Editing an antibody Fv against thioredoxin

The target is thioredoxin from Hoyosellaceae: MPAIAQVGNSDFWTKVRDSEAAAIVEFWGPWCGLCRAFTPTLEQFAEDNASQLHVFGVHVGNEPDIAAEYGVTSTPTTLVFHQGKVVRTMKGVRSRAELDAELAEFL

The starting Fv, with its heavy chain (HC) and light chain (LC) each numbered sequentially, is: VH: EVQLVQSGAELKKPGESLKISCKASGYDFTRRLIVWVRQMPGEGLEWMGSIYPRSSITRYSLSFEGRVTFSVDKSTTTAYLQWSSLKVSDSAIYYCARWGKTKKGTTLLDPWGQGTLVTVSS VL: DIVMTQSPSSLSASVGDRVTITCRASQSIYNLLNWYQQKPGKAPKVLIYAATNLQSGIPSRFSGSGSGSHFTLTISSLQPEDFATYYCQELKKVLVVTFGQGTKVEIK

Modelled complex:
């Protein structure tokens, strides 16, 4: 299973903000126990829906400017971008069923 | 060359207001946070907080929240640290620093401004 | 909040000595730790980033080790210009910075 693609200051704007498809972005850190619980679910979701949407990770310790841009102060926080705008904010862990339901319109 | 140049030393009385500056050059000012750090005489470094120039989103240390205000002027690429009413206990050196990025993609505080000495005495 | 504790608070050593400074975090910060040197009257400068990486222009006698919650800065052969105060610093908590209290190194 491929890991979630990581984005940072050099490629976030083109891969996330400029994407025509919805882009789901997990803000995470390696210290985050909830991220360790959530990331495998998000990885499977990303693999299952690779043709409909993109899923990326942002390491908040390495990318404080991106975290600041979107007001992210806790992890995990998952933002959904569509047409350059944040259209969903999901704080905390989601089950696979919750991800499917919350993101249904992009599938 | 990336530089942060701070305003000169200040001698103030208790109760006076003060705004000191940190002029950035050599990089895209809107893309990196500015960090403010206090160093009291003979003491260590204290993080006061950070400001993101693009959005002016701020994060204050608990010790400084409500006591200082950060701001930026994007047109002059300048960050500001401001007190509405100084106390003698505000006497310190104040540094600004850029929240920069390393070759490995991690972050650090680099460069630092040269510091602004603020002396508050009655 | 993350508390960073350095030890010792100060030390005296002779030129040529091996000096070891430790930094302990109150929780795991993985490798998100930097070391700074501050000479009297000067702004701090970075020595080590991401726990173990030597910043460009810093002499190779400086090295960093550790991960998680226990970190060490080592000066393998102390030089007269190494009289300074050394700070560890974490960047784990989102948009928050924490410094250790500092370790003052005095040359005998």
């Amino acid at each position: 299973m491929p890991a979630i693609a990581q984005v940072g200051n050099s490629d976030f704007w083109t891969k996330v903000r400029d994407s025509e498809a919805a882009a789901i972005v997990e803000f995470w850190g390696p210290w985050c126990g909830l991220c360790r619980a959530f990331t495998p679910t998000l990885e499977q979701f990303a693999e299952d829906n690779a043709s409909q949407l993109h899923v990326f990770g942002v390491h908040v310790g390495n990318e404080p400017d991106i975290a600041a841009e979107y007001g992210v102060t806790s992890t995990p926080t998952t933002l959904v971008f569509h047409q350059g705008k944040v259209v969903r904010t999901m704080k905390g862990v989601r089950s696979r069923a919750e991800l499917d339901a919350e993101l249904a319109e992009f599938l | 060359e990336v530089q942060l140049v701070q305003s000169g030393a200040e001698l103030k009385k208790p109760g006076e207001s003060l705004k000191i500056s940190c002029k950035a050059s050599g990089y895209d000012f809107t893309r990196r946070l500015i960090v403010w750090v206090r160093q009291m005489p003979g003491e260590g470094l204290e993080w006061m907080g950070s400001i993101y120039p693009r959005s002016s989103i701020t994060r204050y240390s608990l010790s400084f929240e409500g006591r200082v205000t950060f701001s930026v002027d994007k047109s002059t690429t300048t960050a500001y640290l401001q007190w509405s009413s100084l106390k003698v206990s505000d006497s310190a050196i104040y540094y600004c620093a850029r929240w920069g990025k390393t070759k490995k993609g991690t972050t650090l505080l680099d460069p630092w401004g040269q510091g602004t000495l603020v002396t508050v005495s009655s | 909040d993350i508390v960073m504790t350095q030890s010792p608070s100060s030390l005296s050593a002779s030129v040529g000595d091996r000096v070891t400074i430790t930094c302990r975090a109150s929780q795991s910060i993985y490798n998100l730790l930097n070391w700074y040197q501050q000479k009297p009257g000067k702004a701090p400068k970075v020595l080590i980033y991401a726990a173990t990486n030597l910043q460009s222009g810093i002499p190779s006698r400086f090295s960093g080790s550790g991960s998680g919650s226990h970190f060490t800065l080592t000066i393998s052969s102390l030089q007269p210009e190494d009289f300074a105060t050394y700070y560890c610093q974490e960047l784990k908590k989102v948009l928050v910075v924490t410094f250790g209290q500092g370790t003052k190194v005095e040359i005998k």

All structures and changes in binding described here are computed predictions, not measurements.

Round 1 combines LC S28→Y and LC L95→I. LC S28 has no stable contact with the target, while LC L95 rests on target P64 and A68. Scoring the pair suggests far poorer binding, and the starting design remains the current lead. The variant cannot be placed reliably on the target. Branching closer to the backbone may spoil the fit at LC 95, but the edits are not tested separately.

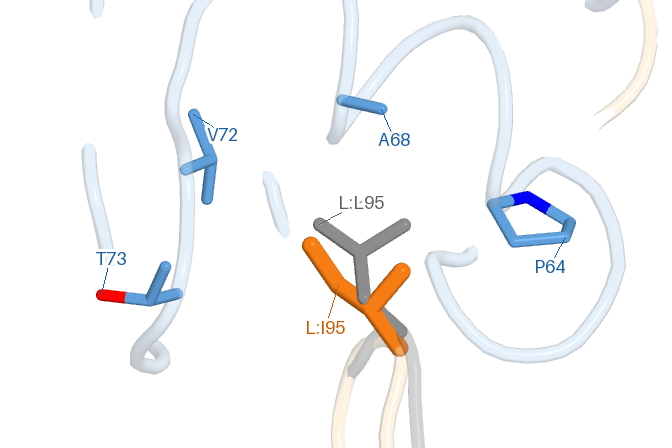
LC L95→I is shown with the old side chain in gray, the new one in orange, and target P64, A68, V72 and T73 in blue. Each close-up shows one of several predicted models, with close polar atoms joined by dashes; only those that persist from model to model count as bonds in the text.

Round 2 makes HC I57→N and HC K101→H. HC I57 grazes target A68, E69 and G71, and HC K101 hydrogen-bonds to the target N62 backbone and forms a salt bridge with E63. Predicted affinity is higher, and this variant becomes the current lead. HC N57 hydrogen-bonds to the target A68 backbone, while HC H101 contacts target N9, keeps the N62 bond and hydrogen-bonds to E63. Turning a marginal contact into a polar bond at HC 57 may help, although either edit could be responsible.

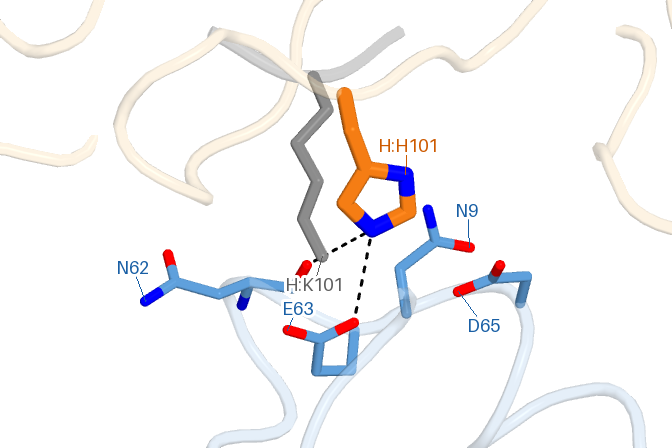
HC K101→H is shown beside target N9, N62, E63 and D65.

Round 3 introduces HC R54→Y, HC T106→R, LC Y30→N and LC L95→F. HC R54 forms a salt bridge with target E69, and HC T106 brushes target N62. LC Y30 lies against target P30 and W31, bonding to the P30 backbone, and LC L95 covers target P64 and A68. The modelled grip loosens sharply, so the edits are dropped. No dependable binding mode emerges, leaving a lost charge pair or crowding by larger side chains as conjectures.

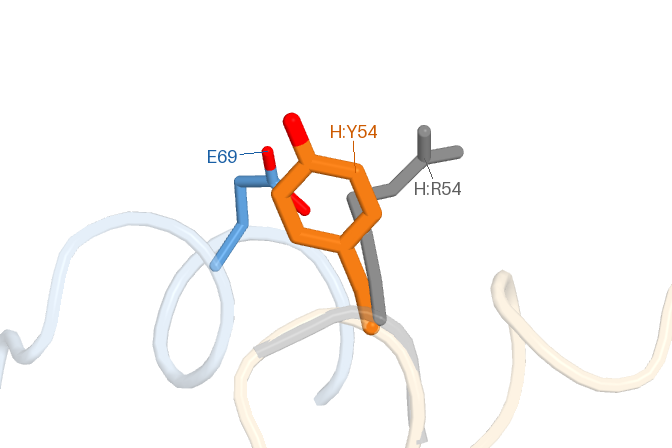
HC R54→Y is shown near target E69, with the variant overlaid on the earlier design's pose.

Round 4 tests HC R31→S, HC T106→K, LC L32→F and LC L95→D. HC R31 contacts target W13, HC T106 skims target N62, LC L32 meets target W31, and LC L95 sits on target P64 and A68. Relative to the current lead, the variant is predicted to bind far worse and is discarded. Its placement is uncertain, but burying aspartate against a nonpolar patch is one plausible cost.

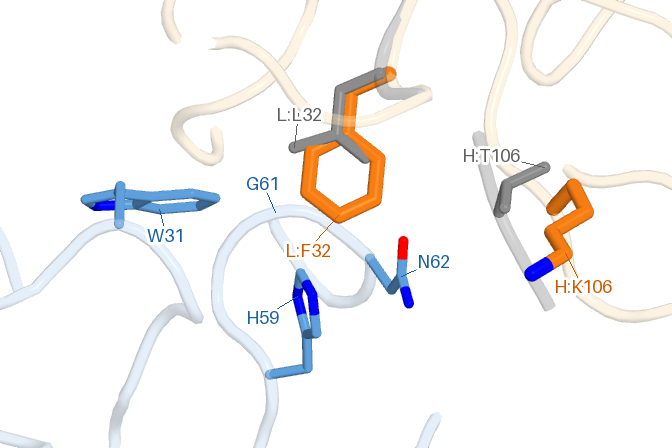
LC L32→F and HC T106→K are overlaid on the earlier design's pose, near target W31, H59, G61 and N62.

Round 5 makes LC Y30→E alone, replacing a tyrosine that contacts target P30 and W31 and bonds to the P30 backbone. For this binder, the edit helps predicted binding greatly and joins the current lead. LC E30 stays against target P30 and hydrogen-bonds to H59. LC L32 now reaches target P30 and H59, and LC I2 meets target W31, while LC K92 eases off that tryptophan and HC R31 leaves target W13. The carboxylate probably suits the histidine, and removing the ring may let its neighbours settle closer.

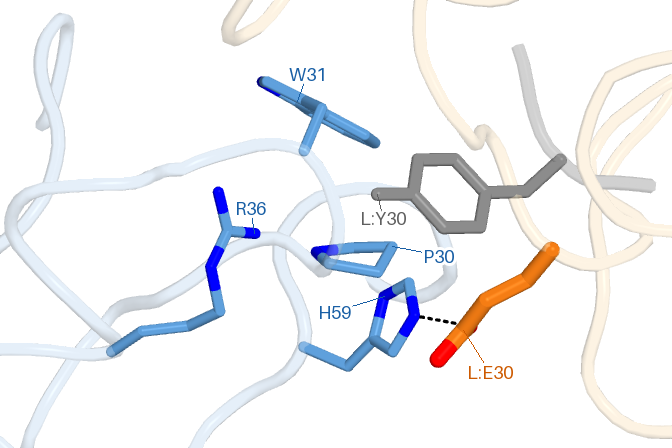
LC Y30→E is shown with target P30, W31, R36 and H59.

Round 6 pairs HC H101→K with LC S28→P. In the current lead, HC H101 rests on target N9 and LC S28 only brushes target W31. Overall, the pair leaves computed binding about where it was, and neither edit is kept. HC K101 bonds to target N9 and the N62 backbone and restores the E63 salt bridge, while LC P28 stays peripheral. Lysine and histidine may serve comparably here, or losses such as the LC I2 contact with target W31 may offset a gain.

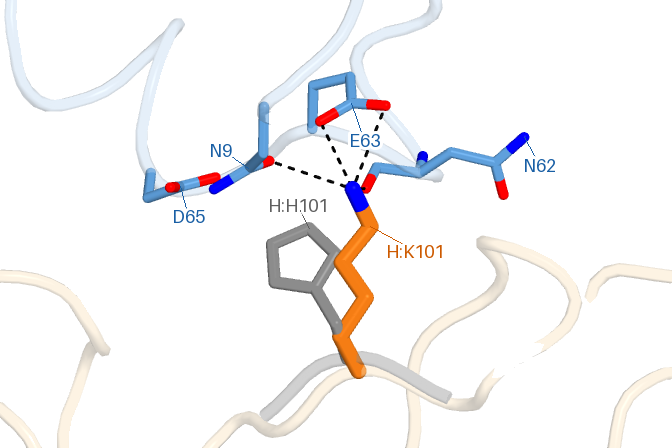
HC H101→K is shown among target N9, N62, E63 and D65.

Round 7 combines HC N57→F, HC H101→K, HC G105→T and LC K92→S. HC N57 bonds to the target A68 backbone and HC H101 touches target N9. HC G105 grazes target N62 and E63, as LC K92 does target W31. Scoring suggests better binding, and all four edits pass into the current lead. HC F57 spreads over target A68, G71 and T73, and HC R59 also settles on that threonine. HC K101 regains its bonds to target N62 and E63, the LC S92 backbone bonds to target W31, and HC T105 remains marginal. Broader packing and added polar bonds could both contribute, so no single edit takes the credit.

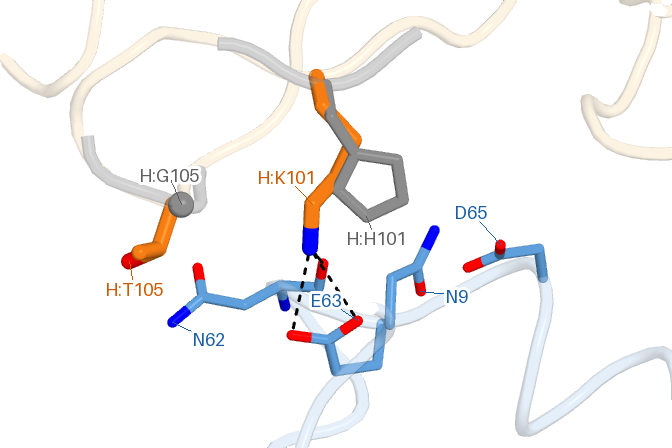
HC H101→K and HC G105→T are shown with target N9, N62, E63 and D65.

Round 8 makes HC Y52→V, HC S55→E, HC T105→S and LC L32→T. HC Y52 lies along target D65, A68 and E69, hydrogen-bonding to E69, and LC L32 covers target P30, W31 and H59. HC S55 and T105 lightly touch target A68 and N62, respectively. Predicted affinity is much lower, and the current lead stands. HC V52 reaches only target A68, LC T32 keeps only glancing contacts, and HC E55 finds no steady partner. The smaller side chains probably leave both patches underfilled, and the acidic target helix may repel the added glutamate.

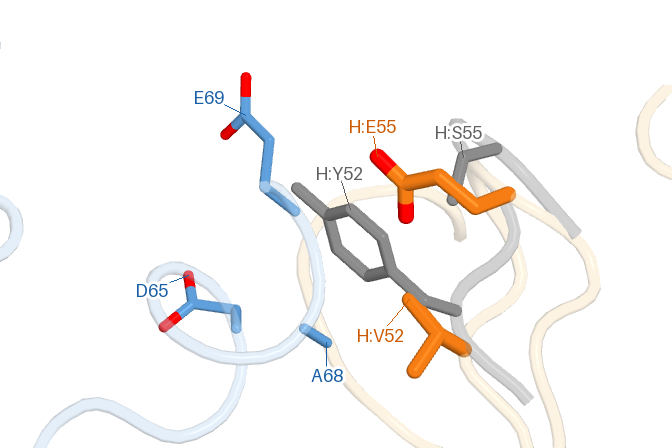
HC Y52→V and HC S55→E are shown beside target D65, A68 and E69.

Round 9 introduces HC F57→Y, HC W99→Y, HC T106→S and LC L95→V. In that order, the old residues contact target A68, G71 and T73; P64; N62, faintly; and P64, A67 and A68. The modelled grip loosens greatly, and the variant is set aside. HC Y57 keeps its packing and adds a bond to the target V72 backbone, and HC Y99 still meets target P64, but LC V95 loses target A67 and A68. Valine may be too short for this patch, though the other edits could share the cost.

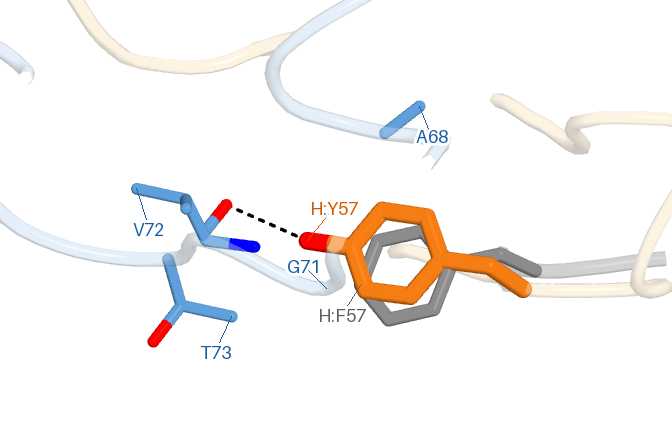
HC F57→Y is shown against target A68, G71, V72 and T73.

Round 10 tests HC T107→I, LC E30→Y, LC K93→N and LC V94→I. HC T107 bonds to the target G61 backbone and touches N62 and P64, while LC E30 engages target P30 and H59. LC K93 skims target W31, and LC V94 nestles among target V60, V72, T73 and S74. The variant is expected to bind far worse than the current lead and is not kept. LC I94 additionally reaches target T75, but the hydrogen bonds to target G61 and H59 vanish. Their loss probably outweighs the extra packing.

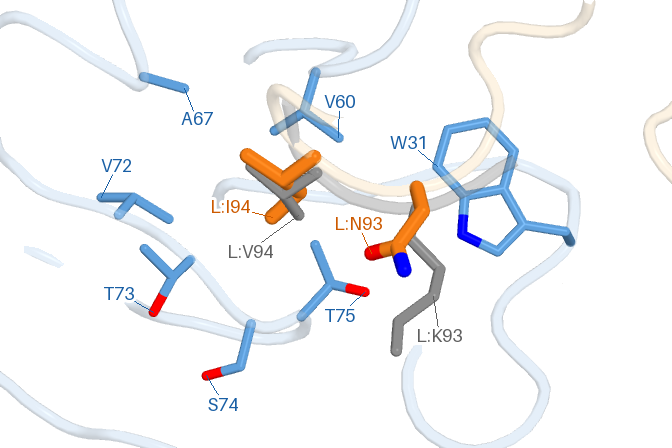
LC V94→I and LC K93→N are shown with target W31, V60, A67 and V72 through T75.

Round 11 combines HC R32→S, HC S55→F, LC L32→F and LC L95→I. HC R32 forms a salt bridge with target D65, and HC S55 grazes target A68. LC L32 contacts target P30, W31 and H59, and LC L95 spans target P64, A67 and A68. For this binder, the set severely hinders predicted binding and is dropped. HC F55 gains target E69, and LC F32 exchanges target W31 for G61 and N62. However, the salt bridge disappears and LC I95 holds only target P64, losses that the aromatic contacts apparently cannot repay.

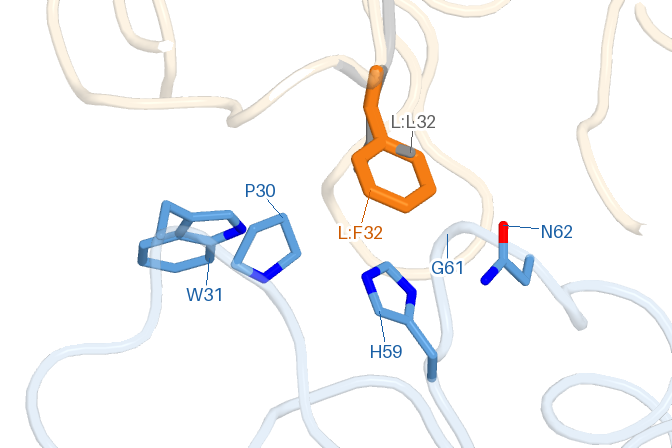
LC L32→F is shown near target P30, W31, H59, G61 and N62.

Round 12 makes only LC L95→P, at the leucine lying across target P64, A67 and A68. The edit pushes computed binding steeply downward, so leucine stays. The model gives no trustworthy arrangement of the complex. Proline lacks leucine's reach and constrains the backbone, so it may both uncover the patch and distort the binder loop.

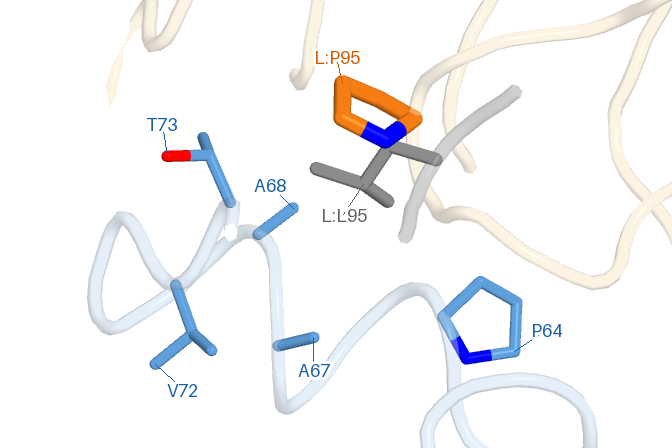
LC L95→P is shown with target P64, A67, A68, V72 and T73.

Round 13 introduces HC W99→F, HC T105→G, LC S92→K and LC L95→N. HC W99 rests on target P64, HC T105 brushes target N62, the LC S92 backbone bonds to target W31, and LC L95 covers target P64, A67 and A68. Scoring suggests poorer binding, and the current lead is retained. HC F99 keeps target P64, but LC K92 loses the bond to target W31. LC N95 touches target P64 and bonds to its backbone, which may partly compensate for leaving A67 and A68 uncovered.

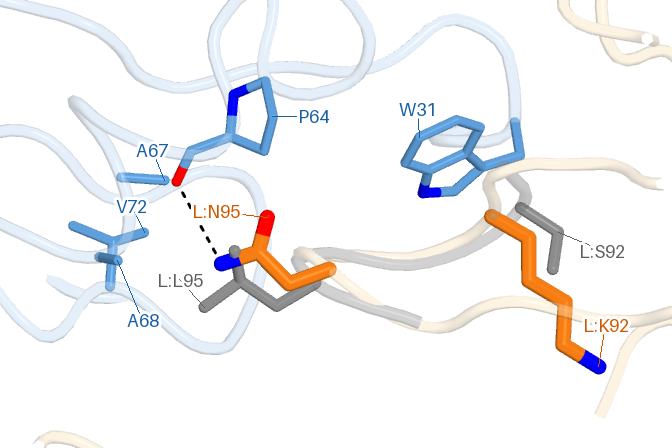
LC L95→N and LC S92→K are shown with target W31, P64, A67, A68 and V72.

Round 14 pairs HC Y52→D with LC S92→T. The tyrosine lies along target D65, A68 and E69, and the serine bonds through its backbone to target W31. Predicted affinity is far lower, and both edits are discarded. LC T92 preserves the bond and adds packing, whereas HC D52 touches only target A68. HC R32 also loses its salt bridge to target D65, and HC R54 its packing against target E69. An acid facing this acidic helix is the likelier cause, although it is not isolated.

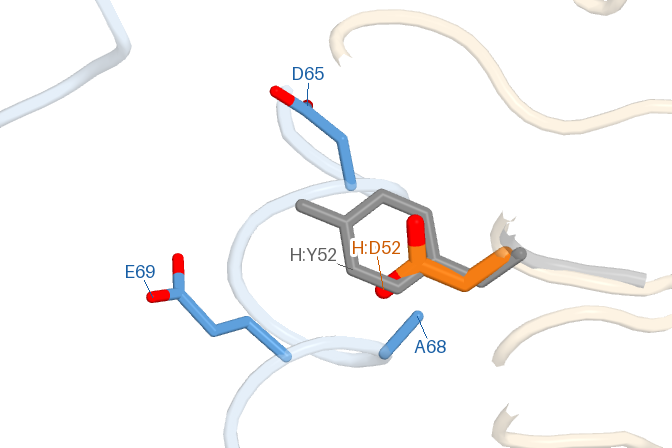
HC Y52→D is shown facing target D65, A68 and E69.

Round 15 makes LC E30→Y and LC S92→K, restoring two starting residues. LC E30 contacts target P30 and bonds to H59, while LC S92 bonds to target W31. The modelled grip loosens markedly, and the current lead is unchanged. LC Y30 bonds to target R36 and the P30 backbone, and both new residues lean on target W31, yet the bonds to H59 and W31 are gone. Together with round 5, this suggests that glutamate's fit beside target H59 is worth more than tyrosine's wider contacts.

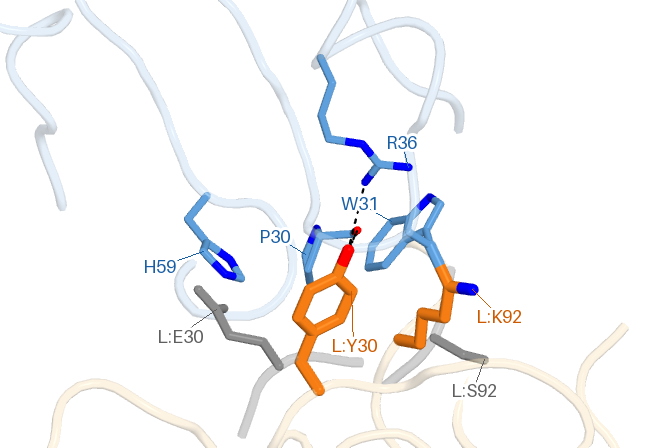
LC E30→Y and LC S92→K are shown beside target P30, W31, R36 and H59.

Round 16 tests HC K101→P alone, replacing the lysine that bonds to the target N62 backbone and pairs with E63. Relative to the current lead, the variant is predicted to bind worse, so lysine is kept. HC P101 merely grazes target D65. Proline has neither a charge nor a hydrogen-bond donor, which plausibly explains why it falls short where lysine and histidine are both accommodated.

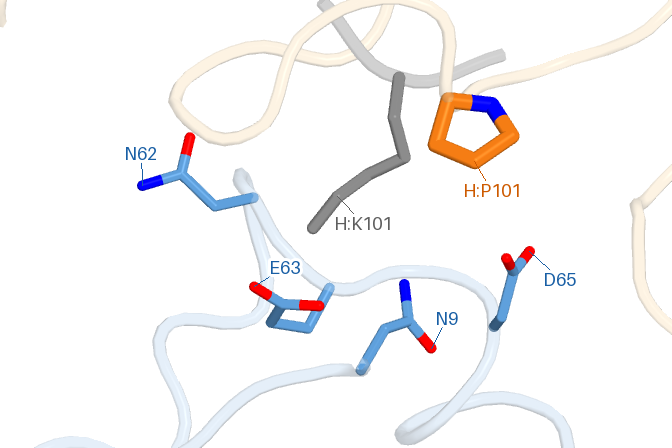
HC K101→P is shown near target N9, N62, E63 and D65.

The best design overall comes from round 7 and differs from the start by HC I57→F, HC G105→T, LC Y30→E and LC K92→S. It is predicted to bind far better than the starting Fv, with a confidently modelled interface.

Its sequence is: VH: EVQLVQSGAELKKPGESLKISCKASGYDFTRRLIVWVRQMPGEGLEWMGSIYPRSSFTRYSLSFEGRVTFSVDKSTTTAYLQWSSLKVSDSAIYYCARWGKTKKTTTLLDPWGQGTLVTVSS VL: DIVMTQSPSSLSASVGDRVTITCRASQSIENLLNWYQQKPGKAPKVLIYAATNLQSGIPSRFSGSGSGSHFTLTISSLQPEDFATYYCQELSKVLVVTFGQGTKVEIK

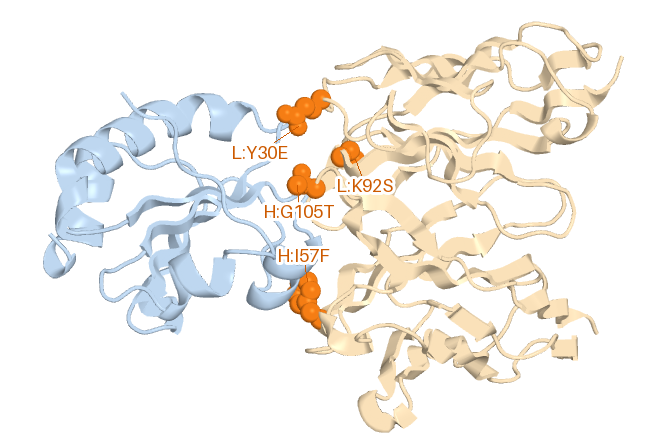
The whole final complex is shown with the target in pale blue, the binder in pale orange, and side chains that differ from the start as orange spheres.

The predictions favor a binder that covers the target's P64 to E69 helix with nonpolar side chains and meets the acids there with positive charges. LC L95 and HC L33, Y52, F57 and W99 supply the packing, with LC V94 on the adjoining target loops. HC R32, R54 and K101 pair with target D65, E69 and E63, respectively, and the small polar HC T107 bonds to the target G61 backbone. Around target P30, W31 and H59, they favor glutamate at LC 30, the only gain traced to a single edit, alongside leucine at LC 32 and, less certainly, serine at LC 92.

They disfavor tyrosine at LC 30 and proline at LC 95 or HC 101. Combined edits also argue against small or acidic residues at HC 52 and against the other replacements tried for LC L95. Added contacts do not by themselves improve predicted binding when established hydrogen bonds, salt bridges or close packing are lost in exchange.